# Shaping a nanobody against TorD

The target is TorD, a molecular chaperone from Gammaproteobacteria. The site addressed here is largely helical, with some loop residues at its edge, and mixes hydrophobic side chains with polar and charged ones.

Target sequence: MDMHEQATAVTSTAGSTVSGDTVPELRAQGAIHRLLARLLEQEIDADLLQLLRSDLREPLAAVGIGLDGLMPAAETTDGQILEALAEEYTGLLVAPGGVSPYFSVFETGCMFQHPCDRVVEAYHAAGWDYRRHYSGEFPDHIGTMLGFVGILFDAEADAREGITDADAEEIARQRTAFIVDLLAPWAPGWCRRAAQAALHPFYRQLLGLLEQMLWSEISALVDRRQLRDIQLSNRREPKKLDYNADFRKASGV

The binder is a 118-residue nanobody that starts as: ELQLVESGGGLVQAGGSLTVSCAASGFTSNLDTMGWSRQAPGKERELVAYIFFLGTTGYEDTVKGRFTISRDNAKNTLYLQMNSLKPEDTAMYYCARRSFGRREWQYWGQGTQVTVSG

Predicted complex (target, then binder):
């Protein structure tokens, strides 16, 4: 019996038979997590701005993200748009008064504490070299952590297509544990607070989308008691970065 | 509670066209995946078309090129445009919806009957 036919027959979990497969959805989930990772780890440059206006315009509009503040006008040049985006990035993610995007700082007020060690252990268990990526000095930065989730979606898709011989179900379990144990305790709460601080409409919408995505993912992975505990955890006030030492070291500012 | 209500079903001649709609009431998200399934008498329900949160669509092979799924998030409405209808397309058509991150359909409508004669 063809395994493809078997997989198609069992996709009727909600009372329907599906002839497609899950790989396109896994790829889409990977892509959005990697895009969010890029947008949180680095300023928007000219090339990315053009992608947001073109190839990414329709997909982002579908999830409620428009181009407010991203379009040229008679009195607003691309240089001014890019500068406004850079100012917002700095004010949200690097300024001393901003809500810190690091798991260790959110939990303890200090960089590179036990929460960071747990994240690095998860990367090593998956064979991922986070230091070869853009934000490689900061393993527990929310952008780096989202990039890893994106990589695990792609790795599962690769395994299900037979591109690798990896265990797709083990990859899915690793992704679940990472989301539930390492992102869920703090990341939605960070998103909410960062969105409240955001002045640029693109970043505000982006952070709102990320919060919605995280809550939807978490809700799919945990029971009601766990969800209540996670919601409570995200309502706690985050620890603030040690004013001069850790912020300057982490951001290079 | 989220509720889904299909409409637009009816009797149509073979080769004809029909659009069915699904209106949602209650809490929804633009991140939701939505789809159409159909069930002919004596057969299992089968997925016909789906649309992912980023607008990516998929179709069952026998309807590809004839059916078009679309969504209007402002109206909380899902559509299925069915062209070149065949008698084997006769079925109860159900709207379905699931949140981002779930693999199983969470919500179903009551269905709308499409009957193709000739």
């Amino acid at each position: 019996m063809d395994m493809h036919e078997q997989a198609t027959a069992v996709t009727s979990t909600a009372g329907s038979t599906v002839s497609g497969d899950t790989v396109p959805e896994l790829r889409a989930q990977g892509a959005i997590h990697r895009l969010l990772a890029r947008l949180l780890e680095q300023e928007i440059d000219a090339d990315l701005l053009q992608l947001l206006r073109s190839d990414l315009r329709e997909p982002l509009a579908a999830v409620g993200i428009g181009l407010d503040g991203l379009m040229p006008a008679a009195e607003t040049t691309d240089g001014q748009i890019l500068e406004a985006l850079a100012e917002e990035y700095t004010g949200l993610l690097v300024a001393p008064g901003g809500v810190s995007p690091y798991f260790s700082v959110f939990e303890t007020g200090c960089m590179f504490q036990h929460p960071c060690d747990r994240v690095v252990e998860a990367y090593h268990a998956a064979g991922w070299d986070y230091r070869r990526h853009y934000s490689g000095e900061f393993p527990d930065h929310i952008g780096t952590m989202l990039g890893f989730v994106g990589i695990l979606f792609d790795a599962e898709a690769d395994a299900r297509e037979g591109i690798t011989d990896a265990d797709a179900e083990e990859i899915a379990r690793q992704r679940t544990a990472f989301i539930v144990d390492l992102l869920a305790p703090w990341a939605p709460g960070w998103c909410r607070r960062a969105a409240q601080a955001a002045l640029h409409p693109f970043y505000r919408q982006l952070l709102g989308l990320l919060e919605q995505m995280l809550w939807s993912e978490i809700s799919a992975l945990v029971d009601r008691r766990q969800l209540r505990d996670i919601q409570l955890s995200n309502r706690r006030e985050p620890k603030k970065l040690d004013y001069n030492a850790d912020f300057r070291k982490a951001s290079g500012v | 509670e989220l509720q889904l209500v299909e409409s637009g079903g009816g009797l149509v001649q073979a080769g004809g066209s029909l659009t069915v709609s699904c209106a949602a009431s209650g809490f929804t998200s633009n991140l939701d995946t939505m789809g159409w399934s159909r069930q002919a008498p004596g057969k299992e329900r089968e997925l016909v078309a789906y649309i992912f949160f980023l607008g990516t669509t998929g179709y069952e092979d026998t309807v590809k090129g004839r059916f078009t799924i679309s969504r209007d998030n402002a109206k909380n409405t899902l559509y299925l445009q069915m062209n070149s209808l065949k008698p084997e397309d006769t079925a109860m058509y159900y709207c379905a919806r699931r949140s981002f991150g779930r693999r199983e359909w969470q919500y179903w409508g009551q269905g709308t009957q499409v009957t193709v004669s000739g």

Residues are numbered sequentially along each chain, without an antibody numbering scheme. All structures and outcomes here are a prediction model's view of the interface, not laboratory measurements. Each variant is made from, and compared with, the working design, meaning the best design so far.

## CDR3 and its neighbors at the interface

In the binder's CDR3, R98 forms a salt bridge with target E25, while R103 sits near the like charge of target R160. What does R98Y+R103H do?

Predicted binding is far weaker, and the variant is dropped. The model cannot place it reliably, so its contacts are unknown. Losing the salt bridge is a plausible cause, although the effects of the two mutations cannot be separated.

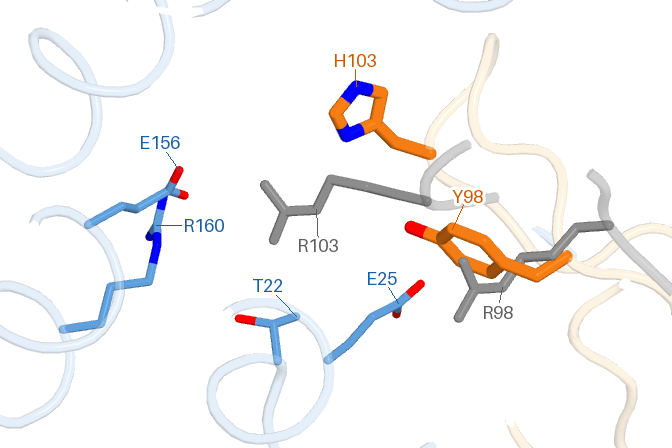
R98Y+R103H is overlaid on the earlier pose, with old side chains in gray, new ones in orange and target T22, E25, E156 and R160 in blue. Each close-up shows one of several predicted models, with close polar atoms joined by dashes; some don't hold up in repeat predictions, and the text doesn't count them.

Binder N30, in CDR1, rests against target V63. How does N30T+R103I fare, changing that residue and removing the positive charge near target R160?

The modelled interface deteriorates sharply, leaving no dependable binding geometry, and neither mutation is kept. Any relief from charge repulsion appears to be outweighed, but the cost could come from either position.

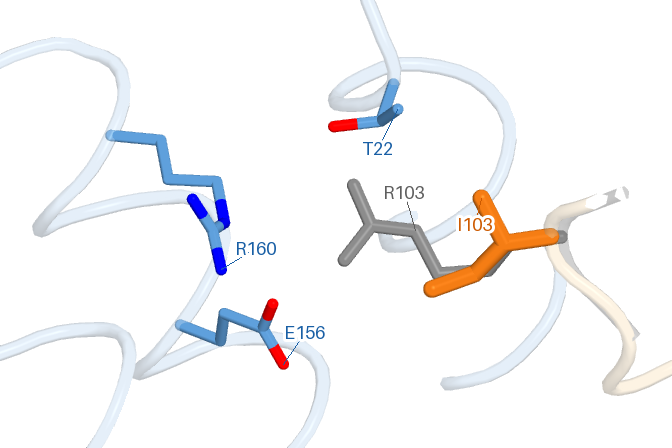
R103I is laid onto the earlier pose beside target T22, E156 and R160.

In CDR2, the ring of binder F52 lies against target P24 and E25. What follows from F52S?

This mutation is predicted to diminish binding, so F52 stays. The variant's placement is uncertain, but a small, polar serine probably cannot cover the proline ring and the carbon portion of the glutamate as a larger hydrophobic residue can.

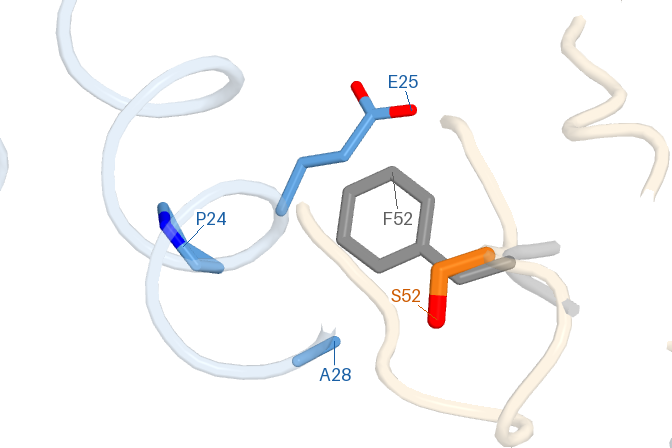
F52S is shown with target P24, E25 and A28.

R103K exchanges the binder's arginine near target R160 for another positive residue. Does the prediction change?

Predicted affinity is about the same, and the working design retains R103. The lysine lies against target D21 and forms a salt bridge with it, while binder F53 gains contact with target M213. A new ion pair need not bring a net gain, perhaps because it costs both partners some hydration and freedom of movement.

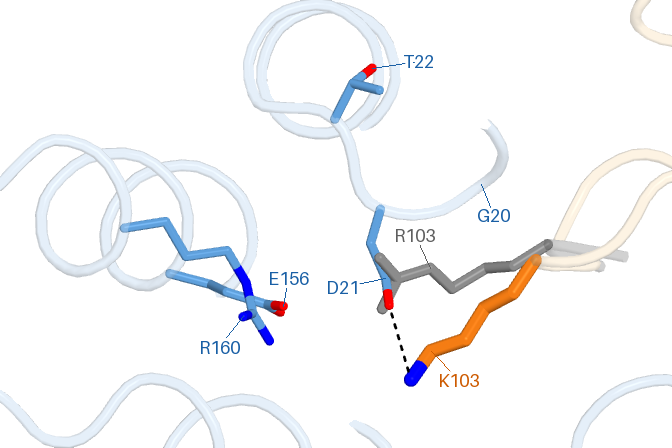
R103K appears among target G20, D21, T22, E156 and R160.

What happens when R98W alone replaces the binder arginine that pairs with target E25?

The variant is expected to be a much weaker binder and is discarded. It has no trustworthy pose, but this time the loss belongs to position 98. Tryptophan cannot balance the glutamate's charge, and its rigid bulk may also fit poorly.

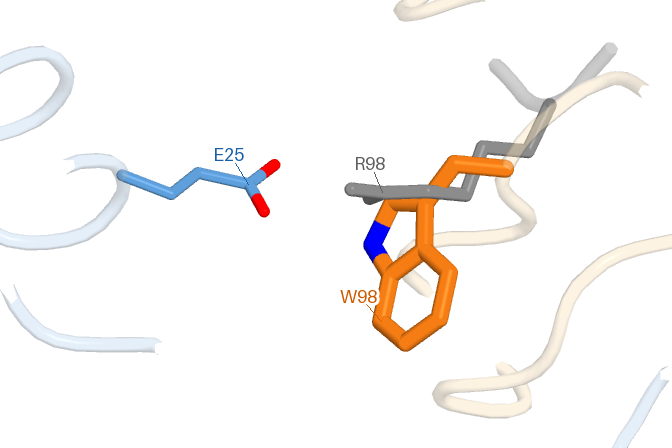
R98W is superimposed on the earlier pose next to target E25.

Binder F100 nestles among target Q29, H33, M213, S216 and E217, and its backbone hydrogen-bonds to S216. What comes of R98F+F100R, which trades this ring with the arginine facing target E25?

Predicted affinity is far lower, with no clear docking arrangement, and the swap is rejected. The loop's composition and net charge are unchanged, which suggests that placement matters. The salt bridge and the aromatic packing are given up together, so their shares of the loss are unknown.

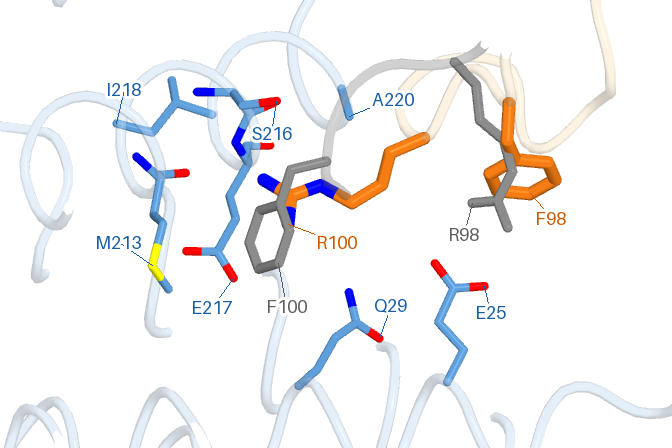
R98F+F100R is overlaid on the earlier pose near target E25, Q29, M213, S216 and E217.

## CDR1 and the loop glycines

Binder L31 touches target V63, L209, Q212 and M213. How does L31K affect the design?

Predicted binding becomes much weaker, and leucine is retained. The model finds no convincing placement for the variant. The surrounding target residues are mostly hydrophobic, so lysine would probably have to shed water without an acidic partner to compensate.

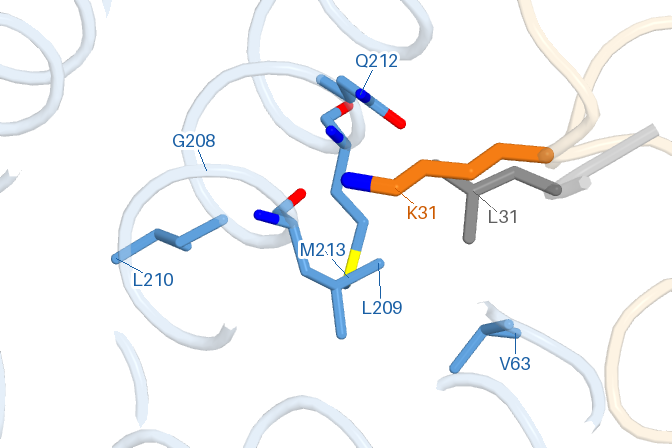
L31K is laid onto the earlier pose among target V63, L209, Q212 and M213.

Binder G55, in CDR2, makes no consistent contact with the target. What is the effect of adding a side chain through G55V?

The modelled interface deteriorates, so glycine stays. No reliable pose emerges, and contacts do not explain the result. Glycine can adopt backbone angles that strain a branched residue such as valine, and the loop may depend on that freedom.

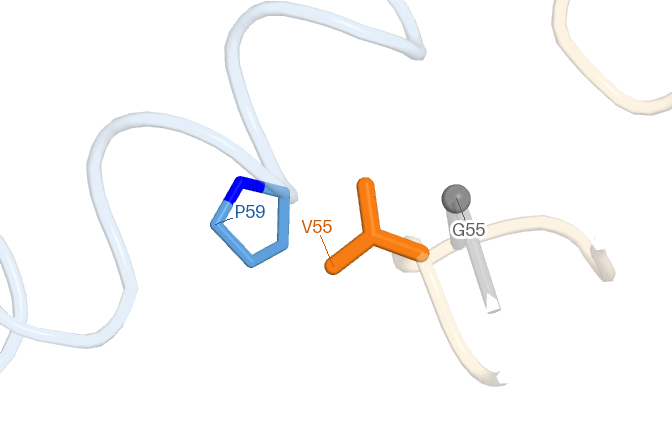
G55V is shown with target P59.

Binder G101 only grazes target Q29 and A220, while binder N30 meets target V63. What does N30L+G101W bring?

The pair is predicted to diminish binding greatly and is set aside. With the variant's position unresolved, the cause is a guess. Tryptophan could crowd the target or distort CDR3 beside F100, but the change at position 30 may also contribute.

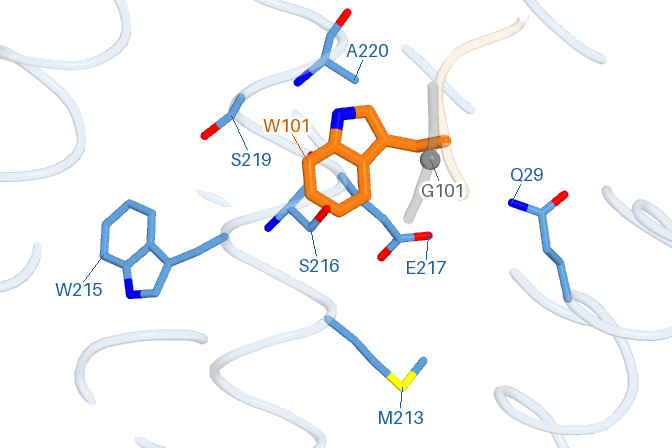
G101W is superimposed on the earlier pose near target Q29, S216, E217 and A220.

## CDR2 and the helical face

Binder G58 has no persistent partner on the target. How does G58V turn out?

Predicted binding is stronger, and G58V enters the working design. The valine sits against target P24, the pose shifts, and binder W105 gains a hydrogen bond to the backbone of target V18. A compact hydrophobic side chain suits the proline ring, which likely explains the gain along with the adjusted pose.

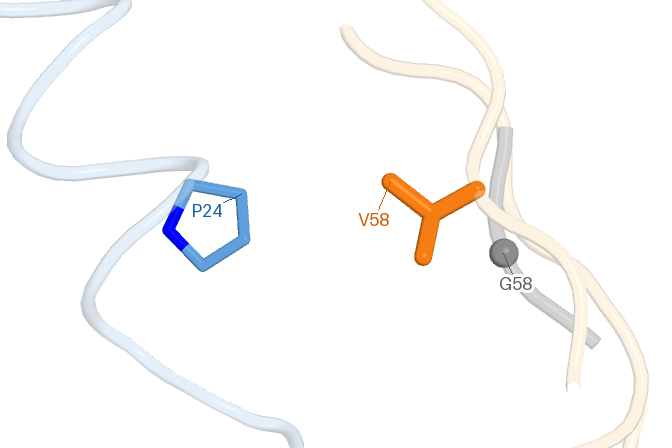
G58V appears beside target P24.

With V58 in place, binder G55 brushes target A62. What does G55V do in this setting?

Predicted affinity is lower, and the mutation is again left out. The valine only skims target T11, and the pose moves. Binder Y50 and V58 pick up target V18, and binder L54 trades target A28 for V10. Meanwhile, binder F52 loses target P24 and binder F53 loses target V63. Valine may reshape CDR2, drawing it off the helices toward contacts that do not repay the loss.

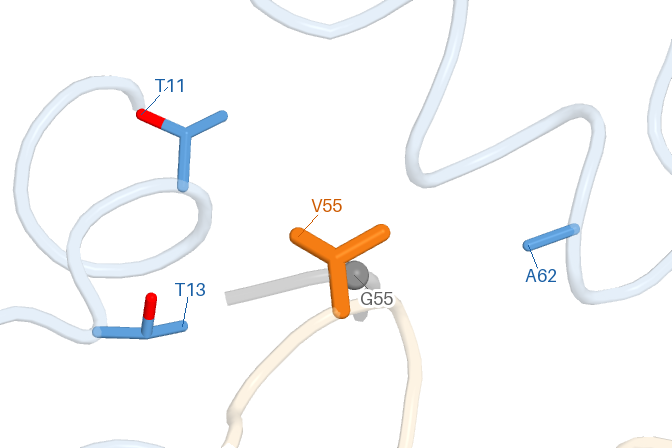
G55V is shown with target T11, T13 and A62.

In the working design, binder L54 leans on target A28. What is the result of L54K?

The modelled interface deteriorates severely, and the lysine is not adopted. The variant cannot be positioned with confidence. As at binder position 31, the likely problem is a charge brought against a nonpolar part of the target.

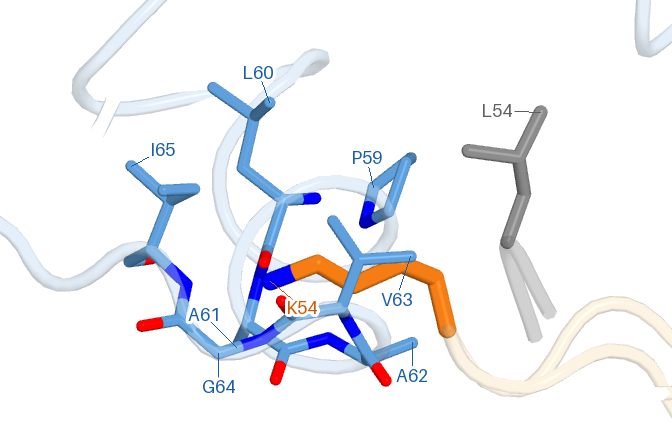
L54K is overlaid on the earlier pose alongside target P59, A62, V63 and G64.

Binder F52 still contacts target P24 and E25. How does the design respond to F52I?

This mutation is predicted to boost binding and joins G58V in the working design. Isoleucine keeps the contact with target E25 but not P24. The pose shifts, binder T33 gains a hydrogen bond to E25, and binder W105 loses its bond to the backbone of target V18.

Isoleucine may preserve hydrophobic cover that serine lacks while letting the binder settle differently around E25. Serine was tried before V58 was available to cover target P24, however, so the comparison is imperfect.

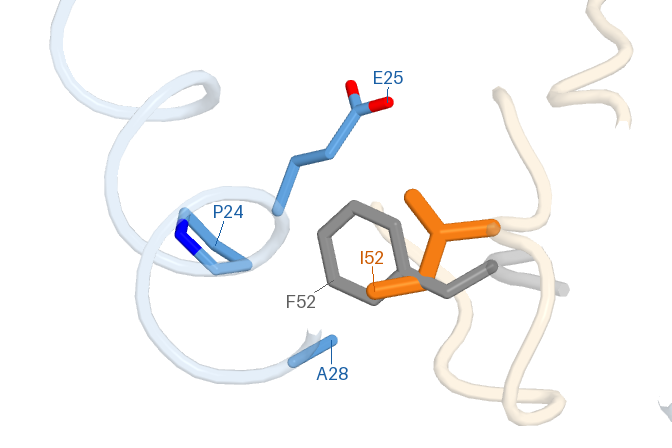
F52I is drawn with target P24, E25 and A28.

Binder L54 now touches target A28 and P59, whereas binder T56 has no regular contact. What happens with L54F+T56I?

The variant is expected to be a stronger binder, and both mutations are carried forward. F54 lies against target I32, P59 and V63, while I56 makes only glancing contact with target A28. The aromatic ring plausibly fills this hydrophobic patch more fully than leucine does, consistent with the poor showing of lysine. Neither mutation is tested alone, so the credit belongs to the pair.

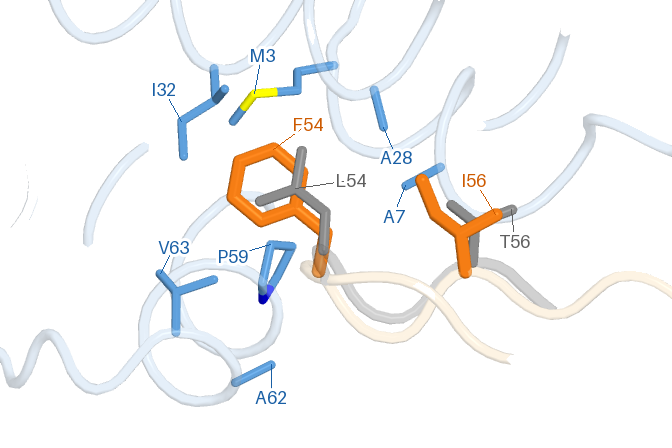
L54F+T56I appears with target A28, I32, P59, A62 and V63.

Binder I56 lightly meets target A28, and binder V58 rests on target P24. Where does I56T+V58A lead?

Predicted binding is weaker, so I56 and V58 remain. Neither smaller side chain holds a lasting contact with the target. Lost packing against P24 would agree with the earlier gain from G58V, though position 56 may share the cost.

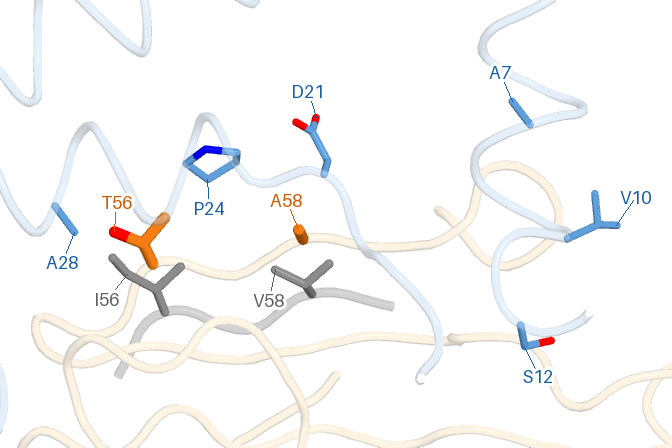
I56T+V58A is shown with target D21, P24 and A28.

## The tip of CDR3

Binder G101 lies just within reach of target Q29 and A220. What does G101I do on its own?

Predicted affinity is much lower, and the working design keeps its glycine. The model offers no firm pose. There may be too little room for a large side chain, or the turn may need glycine's flexibility. Either explanation also fits the earlier variant containing G101W.

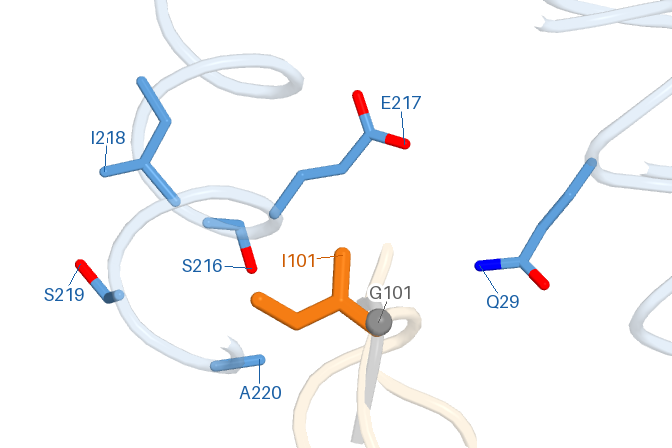
G101I is laid onto the earlier pose near target Q29, S216, E217 and A220.

## The whole interface

The best design overall carries F52I+L54F+T56I+G58V, all in CDR2. Its predicted binding is far stronger than that of the starting design, and its interface is modelled with confidence.

Its sequence is: ELQLVESGGGLVQAGGSLTVSCAASGFTSNLDTMGWSRQAPGKERELVAYIIFFGITVYEDTVKGRFTISRDNAKNTLYLQMNSLKPEDTAMYYCARRSFGRREWQYWGQGTQVTVSG

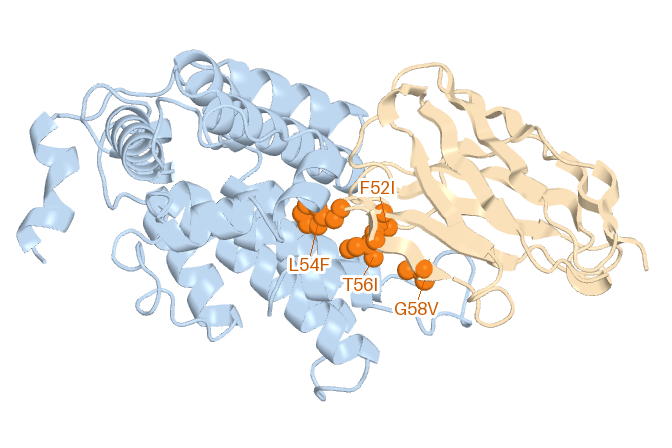
The final complex shows the target in pale blue and the binder in pale orange, with side chains that differ from the start as orange spheres.

The predictions favor a binder that covers TorD's nonpolar helical surface with hydrophobic side chains. Binder L31 supplies an aliphatic group against target V63, L209 and M213. The rings of binder F53 and F54 share target I32 and V63, while binder F100 lies among target Q29, I32, H33, M213 and E217. Branched hydrophobic residues suit binder position 52, against target E25, and position 58, against target P24. The separate value of binder I56 remains uncertain.

Among polar contacts, the predictions favor keeping the positive charge of binder R98 opposite target E25, which also accepts a hydrogen bond from binder T33. Binder Y50, N73 and R102 bond to the target backbone at D21, A62 and S219, respectively, although no variant tests their importance. Binder position 103 accepts either arginine or lysine.

The changes the predictions disfavor in the binder are aromatic residues at 98, lysine at 31 or 54, serine at 52, and shrinking 56 and 58 together. Glycines need individual judgment: valine at 58 finds a hydrophobic partner, whereas 55 and 101 do better as glycine than with any of the larger residues tried.